Editing a nanobody against a melon phloem protein

The target is PHLOEM PROTEIN 2-LIKE A1-like from Cucumis melo, possibly one domain of it.

Target sequence: MAMFKEITWLEAHGKIRQHMLSSTLTYDVLFELLIKPYVTGFIKPTTFALTFPKAAKVVIKENLESRPRSIWFTIKVGEIKVEDKHDCDSDKEYEFSMYNHSEDRKSGLIFKGIHIRPKQPSYGSSS

Starting nanobody, numbered sequentially along the chain: QVQLQESGGGLVQSGGSLRLSCAASRNISILRLVGWYRQAPGNQRELVASIHSSGETTYVDSVKGRFTISRDIAENTVYLQMNSLNPEDTAVYYCKGGRGTFFSQYEYWGKGTQVTVSS

The two are predicted to dock like this:
Amino acid sequence: MAMFKEITWLEAHGKIRQHMLSSTLTYDVLFELLIKPYVTGFIKPTTFALTFPKAAKVVIKENLESRPRSIWFTIKVGEIKVEDKHDCDSDKEYEFSMYNHSEDRKSGLIFKGIHIRPKQPSYGSSS
Amino acid sequence: QVQLQESGGGLVQSGGSLRLSCAASRNISILRLVGWYRQAPGNQRELVASIHSSGETTYVDSVKGRFTISRDIAENTVYLQMNSLNPEDTAVYYCKGGRGTFFSQYEYWGKGTQVTVSS
């Protein structure tokens, strides 16, 4: 858990190694955050990104100052489904990141962690 | 700990060019964002340009089209190419590097390099 305060260039990132994921499952990738009542500096949108091994990227933008205060919430940035069952390249990585590079001084954001949760398989409707 | 060292400042005539360098004491790629700021006497320090590790760049409106920020990972250096300089560009130019994890955020500043543009 990390509290960000009094910085202008906010950025944090992490990686998910492909071999740690099952090819039979789809995973939701979620950031868990809390916004303090005294939050400042997040008027401009904060970017959440999931970068795939071939550099494709899913990006969402959130106005964090519009979020409810003093409760934990999640932001789903995307989904991972490993498509390459025969690939011997076990070093492939997904990158997740959160950033806001505005010059505003930022305070009042708490990051609890990343959740990578198996999504229930979508069974075919055809029979 | 990252140390940043600026170089390339000096005296130049209006309309001239300078190239500033910001060398990092460690692998520059650990700095996810690097930028140039400037401060003229009596003024607040202002952002001039920045470059992200993704390659994305930003510029303040007053320098767009004249200044170019670039990064050379092999040389551990970020450059600011300054063309068509005018006396209003006179300032001390500072390099800033940002490094962050989900556990901590770090910002590093160089000592500055003087740029003086004469008429």

Every structure here, and every gain, loss or tie, is estimated by computation rather than measured.

1. Q: What happens when the starting binder takes aspartate in place of Ser50 (CDR2) and leucine in place of Gly100 (CDR3)? A: Computed binding goes down. Ser50 only grazes the target's Trp9, and Gly100 its Glu11, Ala12 and His13. The variant cannot be placed reliably, so contacts offer no explanation. The starting design remains the parent, the best so far.

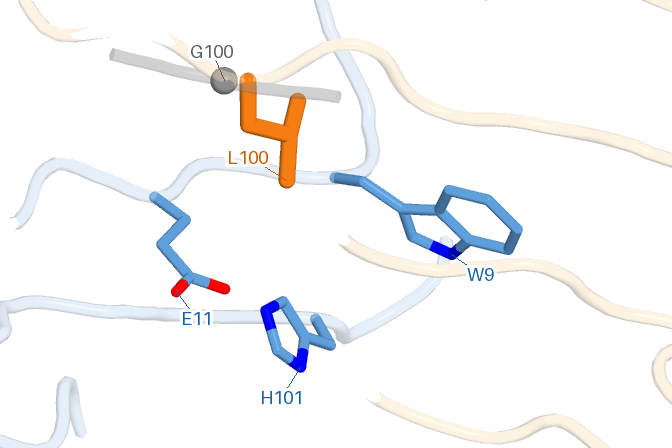
Leucine in place of Gly100 near target Trp9, Glu11 and His101, with the old side chain gray, the new one orange and target residues blue. Only one of the repeated predictions is pictured each time, with dashes for its possible hydrogen bonds; the text follows the consensus of the predictions, so the two can differ.

2. Q: What about asparagine in place of Gly98 and proline in place of Glu107, both in CDR3? A: The pair is predicted to be harmless. Asn98 packs against target Trp9, which glycine hardly reaches. Proline gives up glutamate's hydrogen bonds to target Thr8 and Trp9, and binder Phe102 loses contact with target His13 and Phe96. Gains and losses may cancel, and the parent stays.

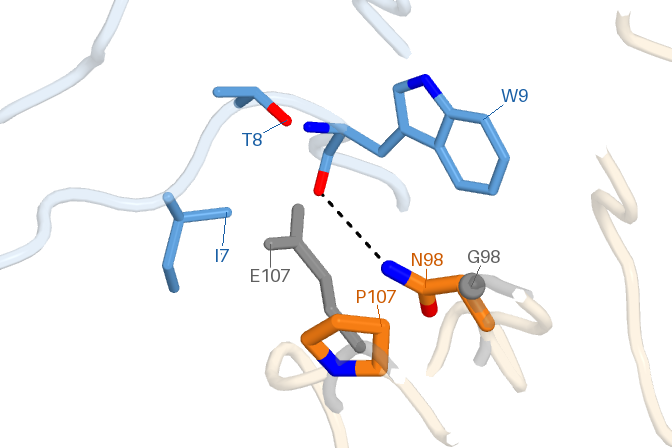
Proline in place of Glu107 and asparagine in place of Gly98, with target Ile7, Thr8 and Trp9.

3. Q: How does the binder fare with serine in place of His52 (CDR2) and methionine in place of Gln105 (CDR3)? A: It scores below the parent, which is kept. His52 hydrogen-bonds to target Glu11 and touches His101, while Gln105 lies against target Phe4, Ile7 and Leu10 and bonds to the Glu11 backbone. The variant's pose is uncertain. Serine is short and methionine lacks an amide, so either bond could be missed.

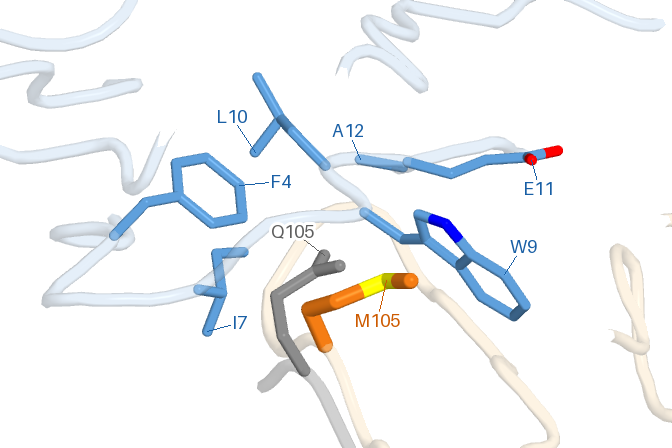
Methionine in place of Gln105, with target Phe4, Ile7, Leu10 and Glu11.

4. Q: What does threonine in place of Phe102 do in CDR3? A: The variant is predicted to bind more weakly and is set aside. The parent's ring nestles among the target's Ala12, His13, Phe31, Phe96, Met98 and Phe111. No dependable pose emerges with threonine, which is probably too small and polar for this largely hydrophobic patch.

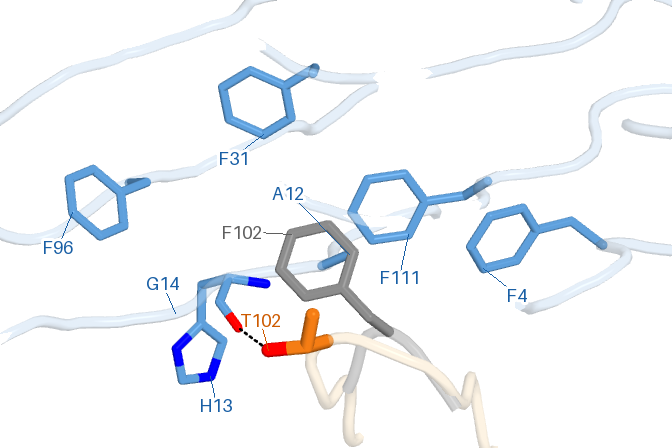
Threonine in place of Phe102, with target Ala12, His13, Phe31, Phe96 and Phe111.

5. Q: What is the effect of threonine in place of Arg32, in CDR1? A: Computed binding is about level, and the parent stays. Arginine forms salt bridges with target Glu11 and Glu95 and packs against Glu11 and His13. Threonine merely brushes those last two. The salt bridges therefore seem to add little net benefit, perhaps because water competes for the charges.

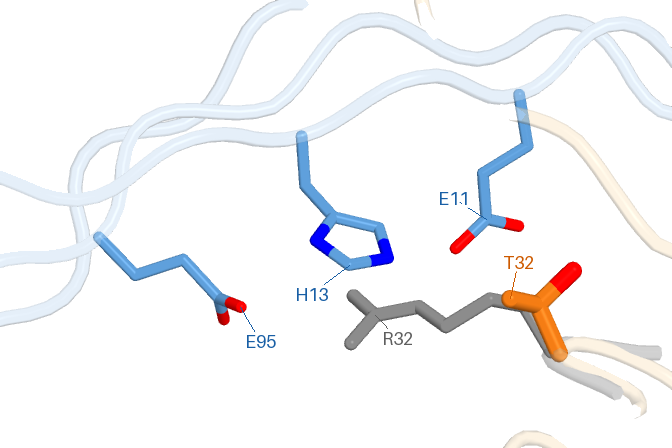
Threonine in place of Arg32, with target Glu11, His13 and Glu95.

6. Q: And histidine in place of Arg32, together with aspartate in place of Glu107? A: This variant scores far below the parent and is dropped. Histidine is mostly uncharged, and aspartate has less reach toward target Thr8 and Trp9. Yet variants 5 and 2 give up the same parent contacts at little cost. With no trustworthy pose, the size of this fall is unexplained.

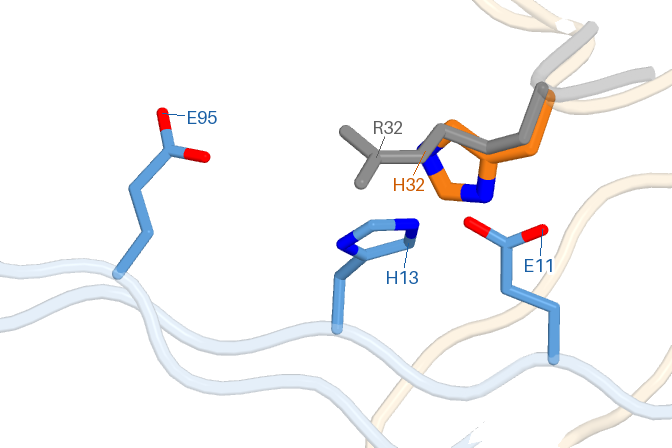
Histidine in place of Arg32, with target Glu11, His13 and Glu95.

7. Q: What comes of lysine in place of Leu33 (CDR1) and tyrosine in place of Phe102? A: The variant is predicted to bind more tightly and becomes the parent. Lysine keeps leucine's packing on target Trp9 and His101 and adds a hydrogen bond to His101. Tyrosine keeps target Phe96 and Phe111, trades the other contacts for Gly113 and Ile114, and bonds to the Ile114 backbone. Each edit combines packing with a polar group, and either may account for the gain.

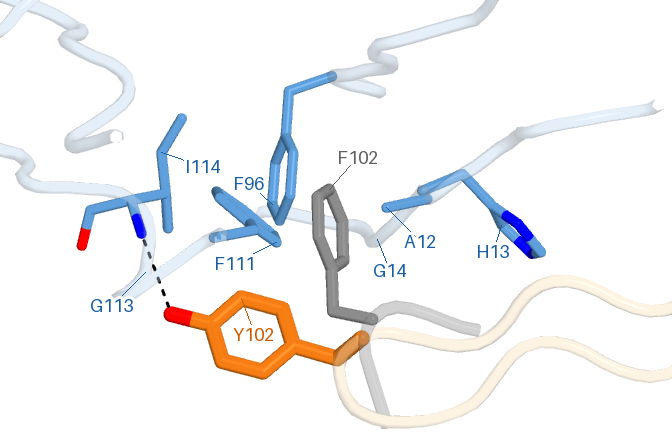
Tyrosine in place of Phe102, with target Phe96, Phe111, Gly113 and Ile114.

8. Q: How do phenylalanine in place of Arg32 and arginine in place of Gly98 turn out? A: Computed binding goes down sharply, so neither is kept. Phenylalanine cannot reproduce Arg32's salt bridges or its hydrogen bond to target His13, and arginine brings bulk where glycine skims target Trp9. Crowding at either site is plausible, but the complex is too uncertain to tell.

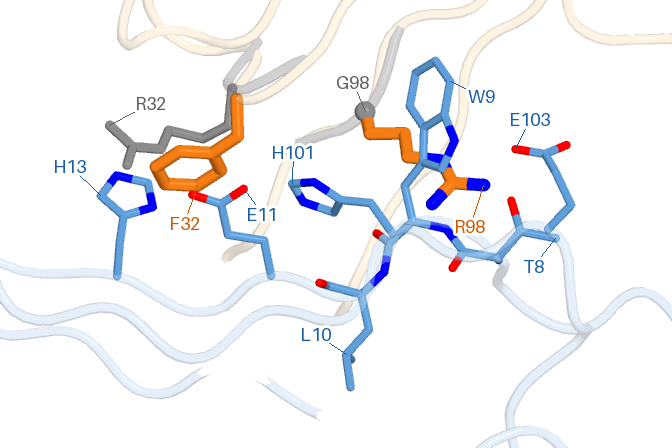
Phenylalanine in place of Arg32 and arginine in place of Gly98, overlaid on the parent's pose near target Trp9, Glu11 and His13.

9. Q: What follows from leucine in place of Gly35, in CDR1? A: The edit is predicted to be very harmful and is discarded. Gly35 makes only glancing contact with target Trp9, and the variant finds no convincing pose. Glycine's lack of a side chain may be what leaves room for the tryptophan.

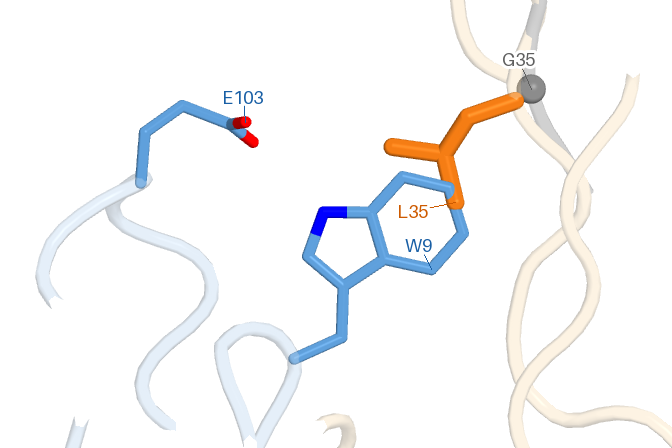
Leucine in place of Gly35, overlaid on the parent's pose beside target Trp9 and Glu103.

10. Q: What if CDR1 takes aspartate in place of Lys33 and tryptophan in place of Val34? A: The variant is expected to be a much weaker binder, and the parent stands. Lys33 lies against target Trp9 and His101, whereas Val34 scarcely meets Trp9. No reliable pose is found. Aspartate shortens the side chain and reverses its charge near an acidic surface, and tryptophan could distort the loop.

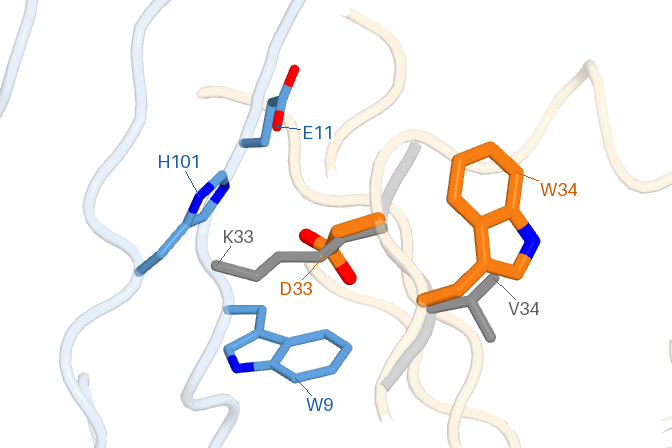
Aspartate in place of Lys33 and tryptophan in place of Val34, overlaid on the parent's pose near target Trp9, Glu11 and His101.

11. Q: What is the result of serine in place of Gly100 and histidine in place of Tyr102? A: It scores below the parent and is not kept. Like the glycine backbone, Ser100 hydrogen-bonds to target His13, and it adds packing on Glu11, which binder His52 loses. His102 bonds to the target's His13 backbone but lacks tyrosine's contacts with Phe96, Phe111, Gly113 and Ile114. Vacating that patch is the likelier cost, though the edits are not separated.

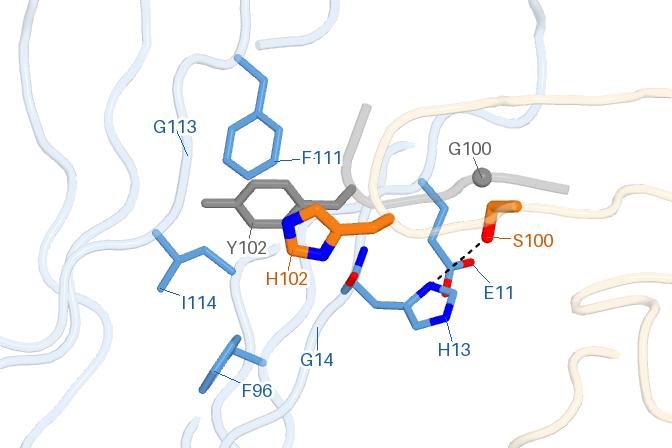
Histidine in place of Tyr102 and serine in place of Gly100, with target Glu11, His13, Phe96, Phe111 and Ile114.

12. Q: How does CDR3 respond to arginine in place of both Gly100 and Tyr106? A: Computed binding goes down steeply, leaving the parent unchanged. The Gly100 backbone bonds to target His13, and Tyr106 has only slight contact with target Ile7. The variant's placement is unreliable. Two long, charged side chains might unsettle the loop, but contacts cannot confirm this.

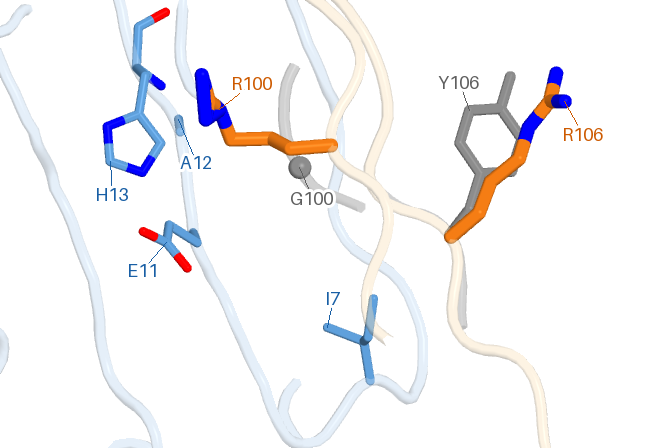
Arginine in place of Gly100 and Tyr106, with target Ile7, Glu11, Ala12 and His13.

13. Q: What about lysine in place of Arg32 and methionine in place of Tyr106? A: The pair is predicted to be very harmful and is dropped. Lysine keeps the positive charge facing target Glu11 and Glu95, and Tyr106 has little target contact to lose. The tyrosine might support the binder's own loop, but without a credible pose the cause stays open.

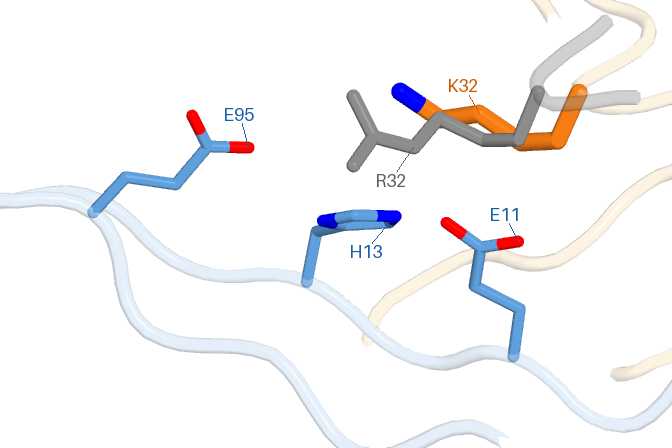
Lysine in place of Arg32, with target Glu11, His13 and Glu95.

14. Q: What does aspartate in place of Gly35 do? A: The variant scores far below the parent, which is retained. Glycine's light touch on target Trp9 gives way to a complex that cannot be modelled with confidence. A hydrophobic and a charged side chain now give the same result here, suggesting a need for glycine's small size or backbone freedom.

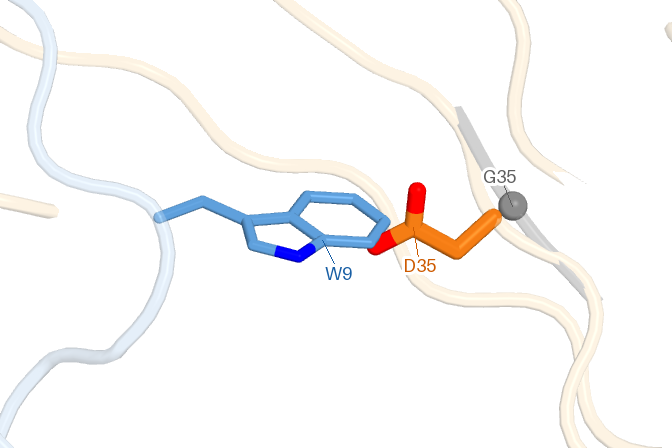
Aspartate in place of Gly35, overlaid on the parent's pose beside target Trp9.

15. Q: What happens with methionine in place of Val34 and tyrosine in place of Phe103 (CDR3)? A: Computed binding goes up, and both edits enter the parent. Position 34 still only grazes target Trp9, and neither ring at 103 holds a lasting target contact. Binder Arg32 even loses its salt bridge to target Glu95, and Lys33 its hydrogen bond to target His101. The contacts do not explain the gain.

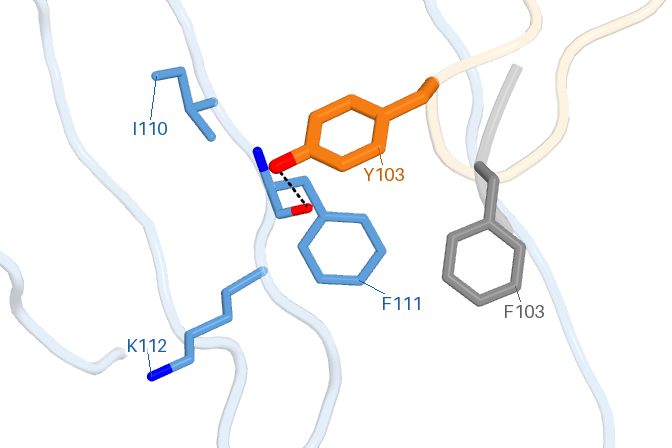
Tyrosine in place of Phe103, with target Ile110, Phe111 and Lys112.

16. Q: How does arginine in place of Glu107 fare? A: It is predicted to bind much more weakly and is set aside. Glutamate rests against target Ile7 and hydrogen-bonds to Thr8 and the Thr8 and Trp9 backbone. The arginine variant has no settled pose. Since variant 2 tolerates losing those bonds, arginine's length or positive charge is the more probable problem.

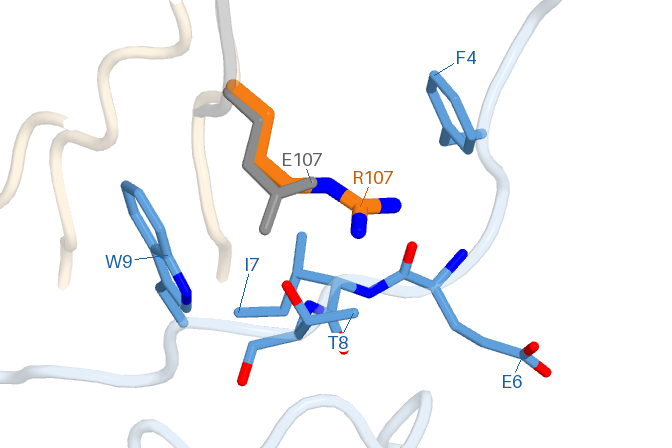
Arginine in place of Glu107, overlaid on the parent's pose near target Ile7, Thr8 and Trp9.

17. Q: What is the effect of phenylalanine in place of Gly100? A: The variant is expected to be a much stronger binder and becomes the parent. Glycine here only skims target Glu11 and His13, whereas phenylalanine packs against Trp9 and Glu11 and bonds to His13 through its backbone. Binder Thr101 gains a backbone pairing with His13, and Tyr103 reaches target Met1 and Ala2. Binder Arg32, Gln105 and Glu107 each shed a packing contact. The flat ring probably fills space beside Trp9 and steadies CDR3.

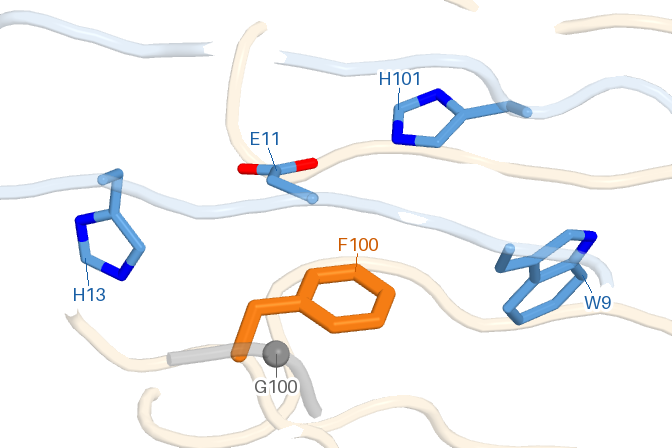
Phenylalanine in place of Gly100, with target Trp9, Glu11, His13 and His101.

18. Q: What comes of serine in place of Lys33? A: Computed binding goes down greatly, and lysine stays. It packs against target Trp9 and His101, while the serine variant yields no dependable pose. Leucine makes the same contacts in the starting design, so the position probably needs hydrocarbon reach more than charge.

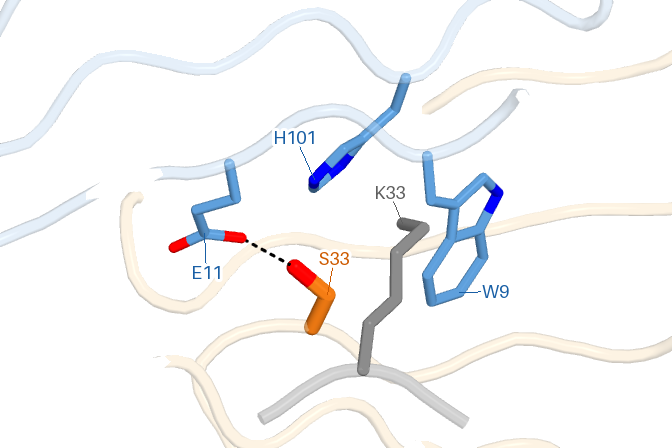
Serine in place of Lys33, with target Trp9, Glu11 and His101.

The best design is variant 17, which carries Lys33, Met34, Phe100, Tyr102 and Tyr103. It scores far above the start, and its interface is predicted with confidence.

Final sequence: QVQLQESGGGLVQSGGSLRLSCAASRNISILRKMGWYRQAPGNQRELVASIHSSGETTYVDSVKGRFTISRDIAENTVYLQMNSLNPEDTAVYYCKGGRFTYYSQYEYWGKGTQVTVSS

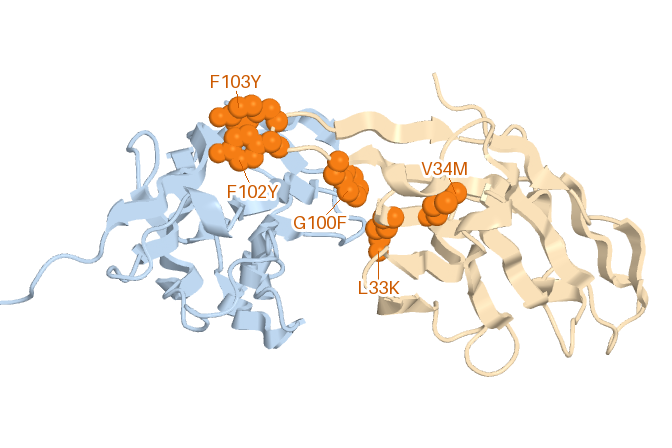
The final complex, target pale blue and binder pale orange, with side chains that differ from the start as orange spheres.

For this target, the predictions favor an aromatic CDR3 lying along the strand that holds Glu11 and His13. Binder Phe100, the only gain traced to a single edit, packs against target Trp9 and Glu11, while the backbone of binder residues 100 to 102 bonds to His13. Tyr102 covers target Phe96 and Phe111 and bonds to the Ile114 backbone. Tyr103 meets target Met1, Ala2, Phe111 and Lys112, and Gln105 lies against Phe4 and Ile7 while bonding to the Glu11 backbone.

Around target Trp9, the predictions favor a side chain with hydrocarbon reach at binder position 33 and glycine at 35. Binder Tyr37 and Lys96 also contact Trp9, and Tyr37 and Leu47 meet target Glu103, though none of these three is varied. Binder Arg32 and His52 engage target Glu11, but threonine at 32 is about neutral in the starting design.

The predictions argue against leucine or aspartate at 35, serine at 33, threonine at 102 and arginine at 107, each tested alone. Other unfavorable edits come in pairs, so their individual costs remain unknown.